Biochemist: The target is a sulfotransferase family protein from Gammaproteobacteria. The site is a patch of helices and loops where hydrophobic side chains lie among arginines.

The target sequence is: MIVSHRHRFIFFAVPRTGTHAIRAAFGPALGEDDWQQQSLTEVARSPVPDLARIGHGHISLRQARACLPAETRDYFKFAFVRNPYDRFVSACAMLNKRNPGYRGAETSFMKRALAFPRFRRRMLIRPQVEMLEESNGRIGMDFVGRFETLQASFADACRRIGVAAGELEHSNASAHRAYRTYYDDELLARITDLYRRDFDEFGYDVVASAKALSCV

The starting design, a 68-residue minibinder, is: DDDDDDDDDDDSDFEMQVLKLLGQVEASKNPTKTEKKLAAQLFEAMKKDNEAKIRALAAALKKELASR

Co-folded model of the target and the binder:
């Protein structure tokens, strides 16, 4: 999460949506009282004790509203979201980056892992809507950008904030089609069910078969 | 991909170890009857989120696999 008092915005970091590139681009523009929270460094820890205790940077809107000062309530709130089929593959690869047995067993792992309630409750796996919703289930963002067009979406967010957009470190789109190779009809149906609200709320197309997924 | 998502080490390690154990039996050329039974029981315990059974069955399956 980034909170900028200087620019009056809050950035919500959805897992696997280019958050590293976004943080790097905003770093130079942050003022003295602006801060970030992420899991990897003491420097990127919120001055708000209840947020710092979370121990990671993927803070939900509900968590933020419980802890942040009332003056931030009207700040510009934004996030980026990713195609749920693609994001799931990316999350499983991240979880297995130190597992040499994962290569060639990706689809098998994904099906096995999805059977387990604890796996489905992981922060990296939970629906994106759960980070971005109000208590009533409505999306509480002023802007939602798309990972598939991250550079353009970032520039649009910056224009709305009134900050100059920088170039992002990882703005290539061609690699994002590779996730389609992991889906058969069973995995596709399971992921469609798990992320139903993400498809509905963020306007990603539900796909009926692995064959149809290859065509989109 | 993004690297600021690495924040689940404690719970991640145990659950990932269990998922690896189940994967080893699934990939095995000739799993024993005991390995198949323990893996099926472990899978059901994971589905029910029964931590005590998961820990006991994972330890038993790990021991069984190591005795080959």
């Amino acid at each position: 999460m980034i909170v900028s008092h200087r620019h009056r915005f809050i950035f919500f970091a959805v897992p696997r949506t280019g958050t590293h590139a976004i943080r790097a681009a905003f770093g130079p523009a942050l003022g003295e009282d602006d801060w970030q929270q992420q899991s990897l460094t003491e420097v990127a820890r919120s001055p708000v004790p209840d947020l710092a205790r979370i121990g990671h940077g993927h803070i939900s809107l509900r968590q933020a509203r419980a802890c942040l000062p009332a003056e931030t309530r009207d700040y510009f709130k934004f996030a980026f979201v990713r195609n749920p089929y693609d994001r799931f593959v990316s999350a499983c690869a991240m979880l297995n980056k130190r597992n040499p047995g994962y290569r060639g067993a990706e689809t098998s792992f994904m099906k096995r892992a999805l059977a387990f309630p604890r796996f489905r409750r992981r922060m990296l796996i939970r629906p994106q809507v759960e980070m971005l919703e109000e208590s009533n289930g409505r999306i509480g963002m002023d802007f939602v950008g798309r990972f598939e067009t991250l550079q353009a979406s970032f520039a649009d967010a910056c224009r709305r904030i009134g900050v100059a957009a920088g170039e992002l470190e990882h703005s290539n789109a061609s690699a994002h089609r590779a996730y389609r190779t992991y889906y058969d009809d069973e995995l596709l149906a399971r992921i469609t069910d798990l992320y139903r609200r993400d498809f509905d709320e963020f306007g990603y197309d539900v796909v009926a078969s692995a064959k149809a997924l290859s065509c989109v | 991909d993004d690297d600021d998502d690495d924040d689940d080490d404690d719970d991640s390690d145990f659950e990932m170890q269990v998922l690896k154990l189940l994967g080893q039996v699934e990939a095995s050329k000739n799993p024993t009857k005991t390995e198949k039974k323990l893996a099926a029981q472990l899978f059901e315990a994971m589905k029910k989120d029964n931590e005590a059974k998961i820990r006991a069955l994972a330890a038993a399956l790990k021991k069984e696999l190591a005795s080959r």

How do they meet?

Structural biologist: All structures and binding effects here are computed rather than measured, so they may be mistaken. The binder has an aspartate-rich N-terminal tail followed by helices. Its Met16, Leu19, Leu22 and Phe43 cover a surface that includes the target's Phe109, Phe116 and Phe119, while several of its carboxylates pair with target arginines.

Biochemist: What does serine 12 to phenylalanine do, in helix 1?

Structural biologist: It is predicted to be neutral. Ser12 only grazes the target's Leu95 and Arg122, and the ring finds no lasting partner. The starting design remains the incumbent, the best so far and the base for new variants.

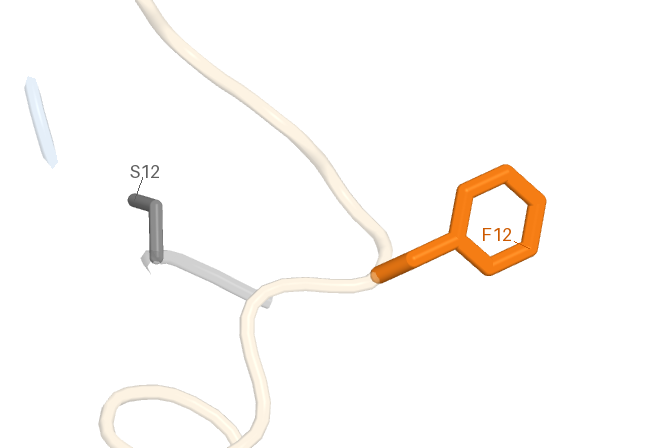
Serine 12 to phenylalanine, with the old binder overlaid on the new pose, the old side chain gray and the new orange; target residues, otherwise blue, are too distant to appear. In every panel, a dashed line is a polar contact in that particular model; only those that persist from model to model count as bonds in the text.

Biochemist: And lysine 20 to leucine, further along that helix?

Structural biologist: Binding is expected to stay about the same. Either side chain rests against the target's Asn99, which suggests that this contact needs no positive charge. The incumbent stays.

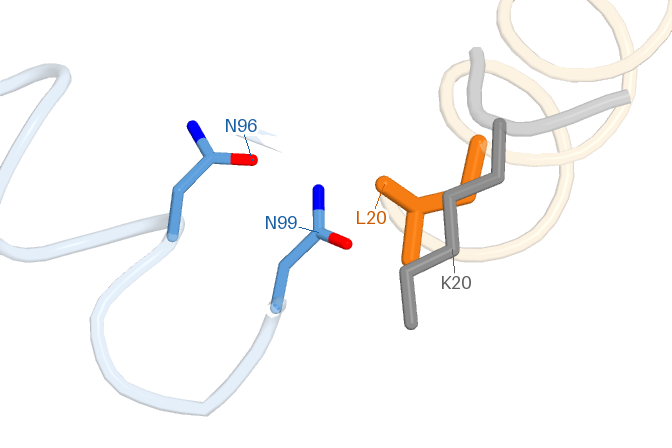
Lysine 20 to leucine, beside the target's Asn96 and Asn99.

Biochemist: What about combining aspartate 2 to glutamate, aspartate 4 to glutamate, leucine 19 to tyrosine and phenylalanine 43 to leucine?

Structural biologist: That variant is predicted to bind far worse and is dropped. In the tail, Glu2 makes little contact, though Glu4 gains a hydrogen bond to the target's Thr19. Tyr19 keeps leucine's hydrophobic neighbours but loses the backbone hydrogen bond to the target's Arg112. In helix 2, Leu43 gives up the packing on the target's Arg112, Ala115 and Phe116. The binder's Glu15 and Leu22 lose packing too. The central patch probably fits less well, but no single mutation can be blamed.

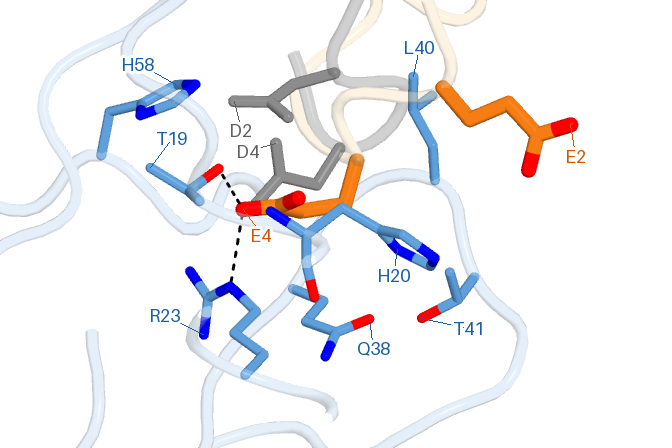
Aspartates 2 and 4 to glutamate, near target residues including Thr19, His20 and Leu40.

Biochemist: How does phenylalanine 43 to histidine fare alone?

Structural biologist: The predicted effect is neutral, so phenylalanine stays. His43 still lies against the target's Phe116, although it lets go of Arg112 and Ala115. A smaller, more polar ring seems adequate here.

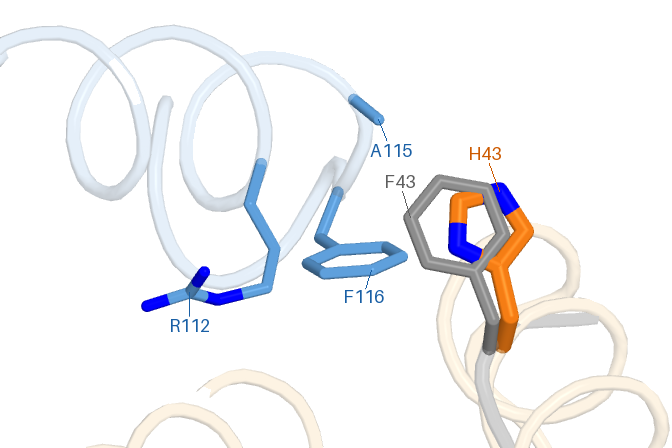
Phenylalanine 43 to histidine, with the target's Arg112, Ala115 and Phe116.

Biochemist: And leucine 19 to tryptophan?

Structural biologist: It is expected to hurt greatly and is not kept. Trp19 still contacts the target's Phe109, Ala113 and Phe116, but loses Phe119 and the backbone hydrogen bond to Arg112. The binder's Glu15 also loses its packing on that Phe119 and its hydrogen bond to the residue's backbone. The bulky indole probably cannot fit without disturbing its neighbours.

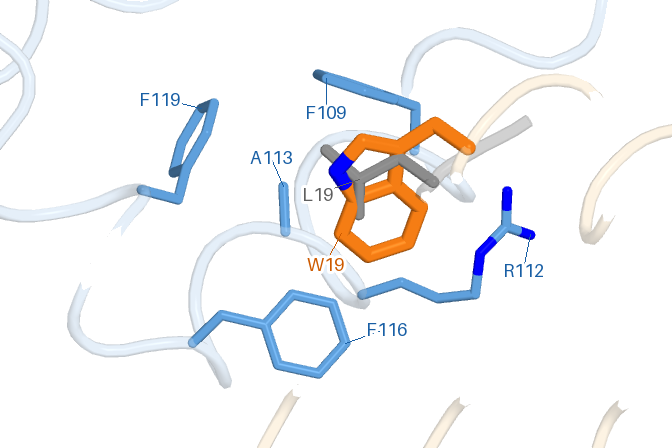
Leucine 19 to tryptophan, among the target's Phe109, Arg112, Ala113, Phe116 and Phe119.

Biochemist: In helix 3, what comes of glutamate 51 to tyrosine?

Structural biologist: Little change in binding is predicted. A salt bridge to the target's Arg118 becomes packing against the same arginine. Aromatic rings associate well with guanidinium groups, so one interaction may compensate for the other. The incumbent keeps glutamate.

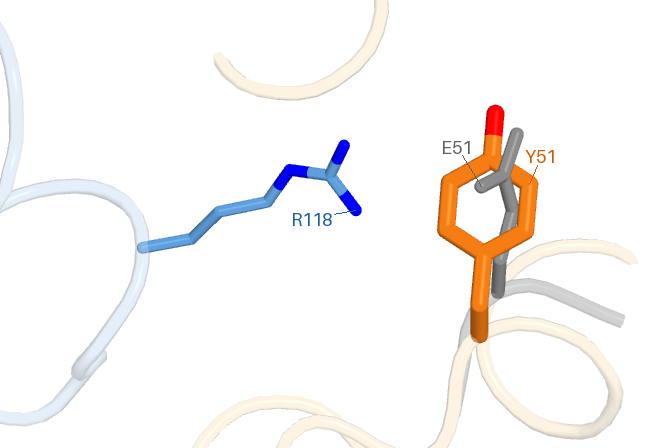
Glutamate 51 to tyrosine, beside the target's Arg118.

Biochemist: Take aspartate 6 to glycine, leucine 19 to alanine, lysine 20 to methionine and glycine 23 to alanine together.

Structural biologist: They are predicted to diminish binding, so the incumbent stands. Gly6 loses the tail's contact with the target's Met94, and Ala19 reaches the target's Phe109 and Ala113 but no longer Phe116 or Phe119. Met20 and Ala23 both gain packing around the target's Phe109. Those gains may not make up for an underfilled centre, though the effects cannot be separated.

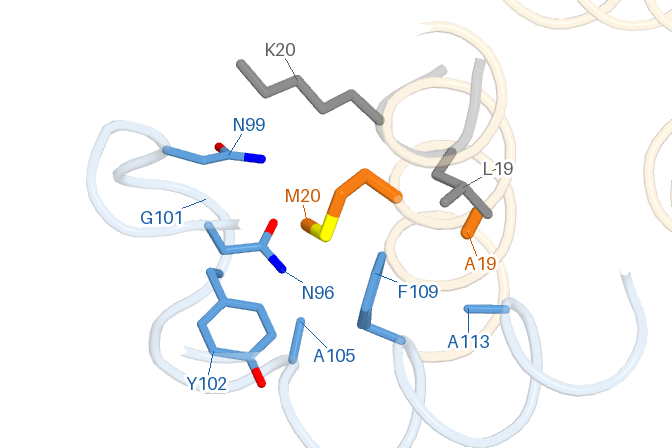
Leucine 19 to alanine and lysine 20 to methionine, with target residues including Tyr102, Phe109 and Ala113.

Biochemist: What about aspartate 49 to asparagine, in the loop after helix 2?

Structural biologist: It is predicted to be neutral and is not adopted. Salt bridges to the target's Arg118 and Arg121 give way to packing on Arg118. Such ion pairs may contribute little overall, since water competes for both charges.

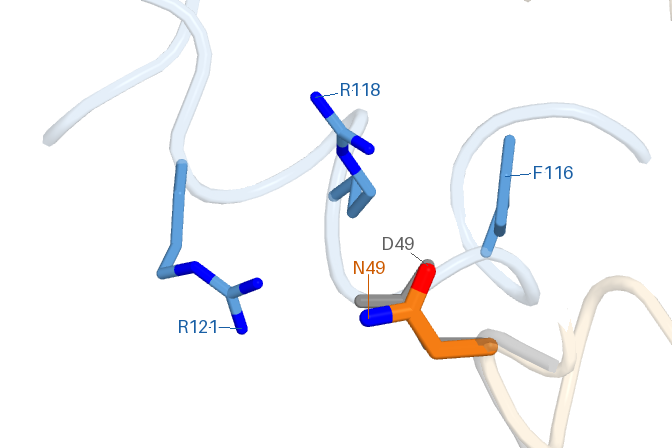
Aspartate 49 to asparagine, near the target's Phe116, Arg118 and Arg121.

Biochemist: And methionine 46 to leucine, in helix 2?

Structural biologist: This is expected neither to help nor to hurt. Both hydrophobic side chains sit against the target's Phe116, apparently to similar effect, and the incumbent is unchanged.

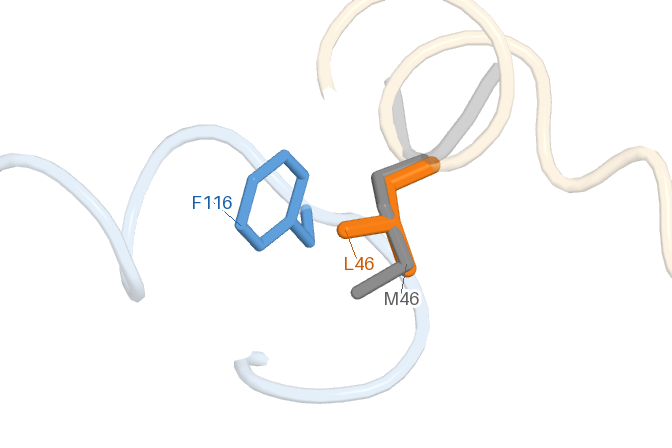
Methionine 46 to leucine, beside the target's Phe116.

Biochemist: How about aspartate 9 to valine, leucine 19 to phenylalanine, glutamate 26 to lysine and aspartate 49 to asparagine?

Structural biologist: The combination is predicted to be strongly deleterious and is discarded. Val9 picks up the target's Leu95, and Phe19 retains leucine's packing partners without its backbone hydrogen bond. The binder's Glu15 again loses the target's Phe119. Lys26 forfeits a hydrogen bond to the target's Ser108 and a salt bridge to its Arg112, while Asn49 loses its salt bridges too. Placing a positive charge near an arginine plausibly adds a penalty, but this variant does not isolate it.

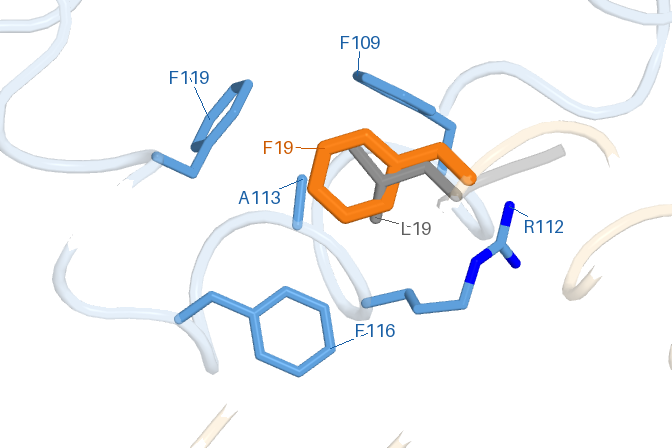
Leucine 19 to phenylalanine, among the target's Phe109, Arg112, Ala113, Phe116 and Phe119.

Biochemist: Near the N-terminus, what of aspartate 2 to serine, aspartate 7 to asparagine, aspartate 8 to serine and serine 12 to isoleucine?

Structural biologist: Predicted binding is about level with the incumbent, which stays. Ser8 loses a salt bridge to the target's Arg122, and the other positions make scant contact before or after. The tail seems to have charge to spare.

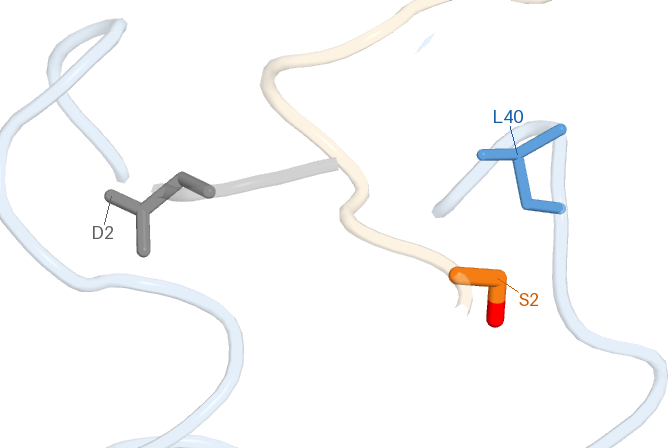
Aspartate 2 to serine, near the target's Leu40, with the old binder overlaid on the new pose.

Biochemist: And aspartate 2 to tyrosine alone?

Structural biologist: A neutral effect is predicted, so it is not kept. Whereas Asp2 merely brushes the target's Arg16, Tyr2 nestles among target residues including Phe147 and Leu150 and hydrogen-bonds to His170. The contacts do not explain why this brings no gain.

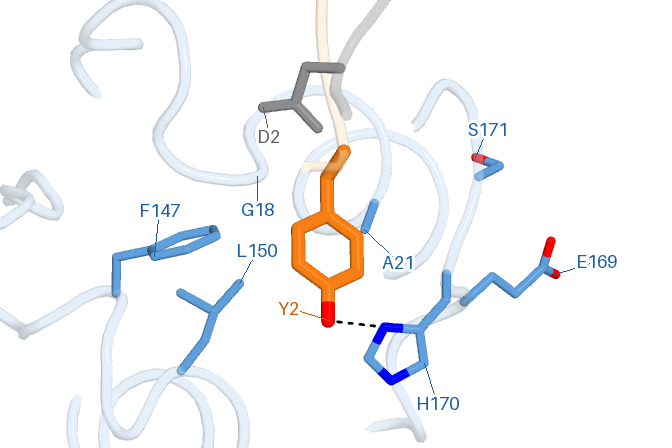
Aspartate 2 to tyrosine, with target residues including Gly18, Phe147, Leu150 and His170.

Biochemist: What does methionine 46 to glycine do?

Structural biologist: It is predicted to be beneficial, and this variant becomes the incumbent. The binder's residues 46 and 47 both stop packing against the target's Phe116, while its distant Asp2 gains a salt bridge to the target's Arg82. The local contacts offer no clear reason, and glycine usually destabilizes helices. Removing the side chain might let the binder settle differently.

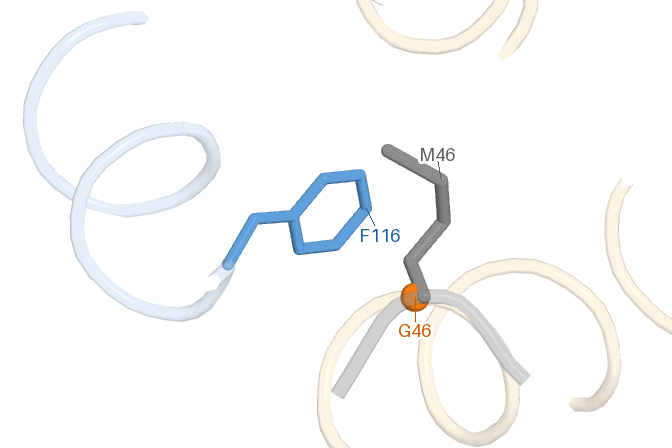
Methionine 46 to glycine, beside the target's Phe116.

Biochemist: With Gly46 in place, what about aspartate 2 to glutamate, aspartate 9 to histidine, methionine 16 to proline and lysine 20 to tryptophan?

Structural biologist: This variant is predicted to bind worse, so the incumbent holds. Glu2 keeps the salt bridge to the target's Arg82, and Trp20 adds a hydrogen bond to the target's Asn99. However, His9 loses the incumbent's salt bridge to the target's Arg122, and Pro16 no longer covers the target's Leu95 and Phe109. The binder's Leu19 also slips off the target's Phe119. Proline lacks a backbone amide hydrogen and may distort helix 1, although its share of the loss is unknown.

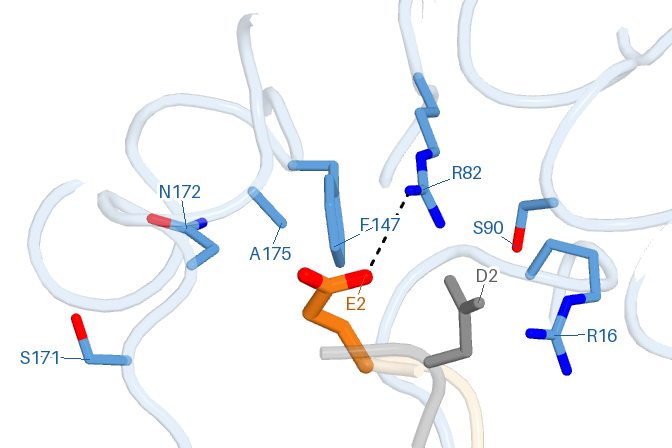
Aspartate 2 to glutamate, with target residues including Arg16, Arg82, Phe147 and Asn172.

Biochemist: And aspartate 11 to glutamate, serine 12 to leucine, glutamate 15 to leucine and leucine 19 to phenylalanine, all in helix 1?

Structural biologist: Together they are predicted to boost binding, and all are kept. The pose shifts, and Glu11 pairs with the target's Arg118, whereas Asp11 pairs with its Arg98. Leu12 gains packing on the target's Leu95 and Arg122. Leu15 rests on the target's Arg118, giving up glutamate's links to Phe119 and Arg122. Phe19 contacts the target's Phe109, Ala113, Phe116 and Phe119.

Phe19 also appears in a variant predicted to be far worse, so context seems to matter. Every earlier variant altering position 19 disturbs Glu15, and replacing both may allow a pose that accommodates the ring. No mutation earns the credit alone.

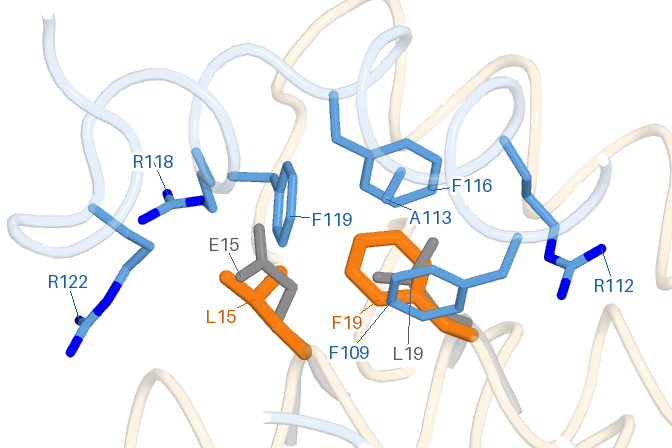
Leucine 19 to phenylalanine and glutamate 15 to leucine, with target residues including Phe109, Phe116, Arg118 and Phe119.

Biochemist: Which design is best overall?

Structural biologist: This last one, carrying Glu11, Leu12, Leu15, Phe19 and Gly46. It is predicted to bind far better than the start, with a confidently modelled interface.

Its sequence is: DDDDDDDDDDELDFLMQVFKLLGQVEASKNPTKTEKKLAAQLFEAGKKDNEAKIRALAAALKKELASR

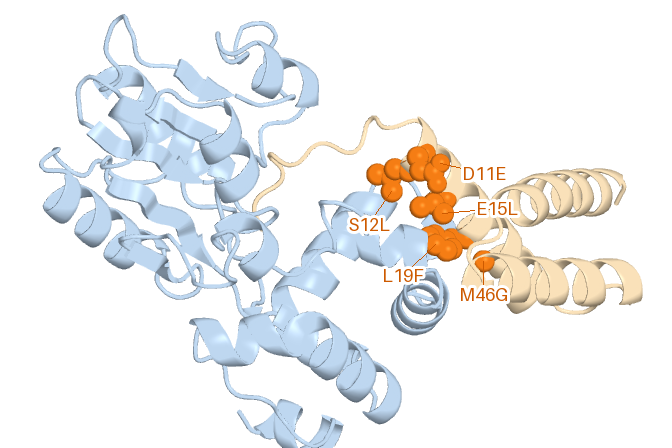
The whole final complex, with the target pale blue, the binder pale orange and side chains that differ from the start as orange spheres.

Biochemist: So what does this target want from a binder?

Structural biologist: The predictions favor a hydrophobic face on helix 1, formed by Leu12, Leu15, Met16, Val18, Phe19 and Leu22, over the target's Leu95, phenylalanines and neighbouring arginines. Position 19 is central and suits leucine, or phenylalanine alongside the accompanying helix 1 mutations. On helix 2, either phenylalanine or histidine serves at 43, and glycine is favored at 46.

Around that core, acidic side chains match the target's arginines: binder Asp5, Asp9 and Glu26 meet Arg16, Arg122 and Arg112 respectively, and binder Glu11, Asp49 and Glu51 surround Arg118. Positions 49 and 51 each tolerate a neutral replacement, as do several in the tail.

The predictions argue most clearly against tryptophan at 19. On evidence from combinations only, they also discourage alanine or tyrosine at 19, proline at 16, lysine at 26 and leucine at 43.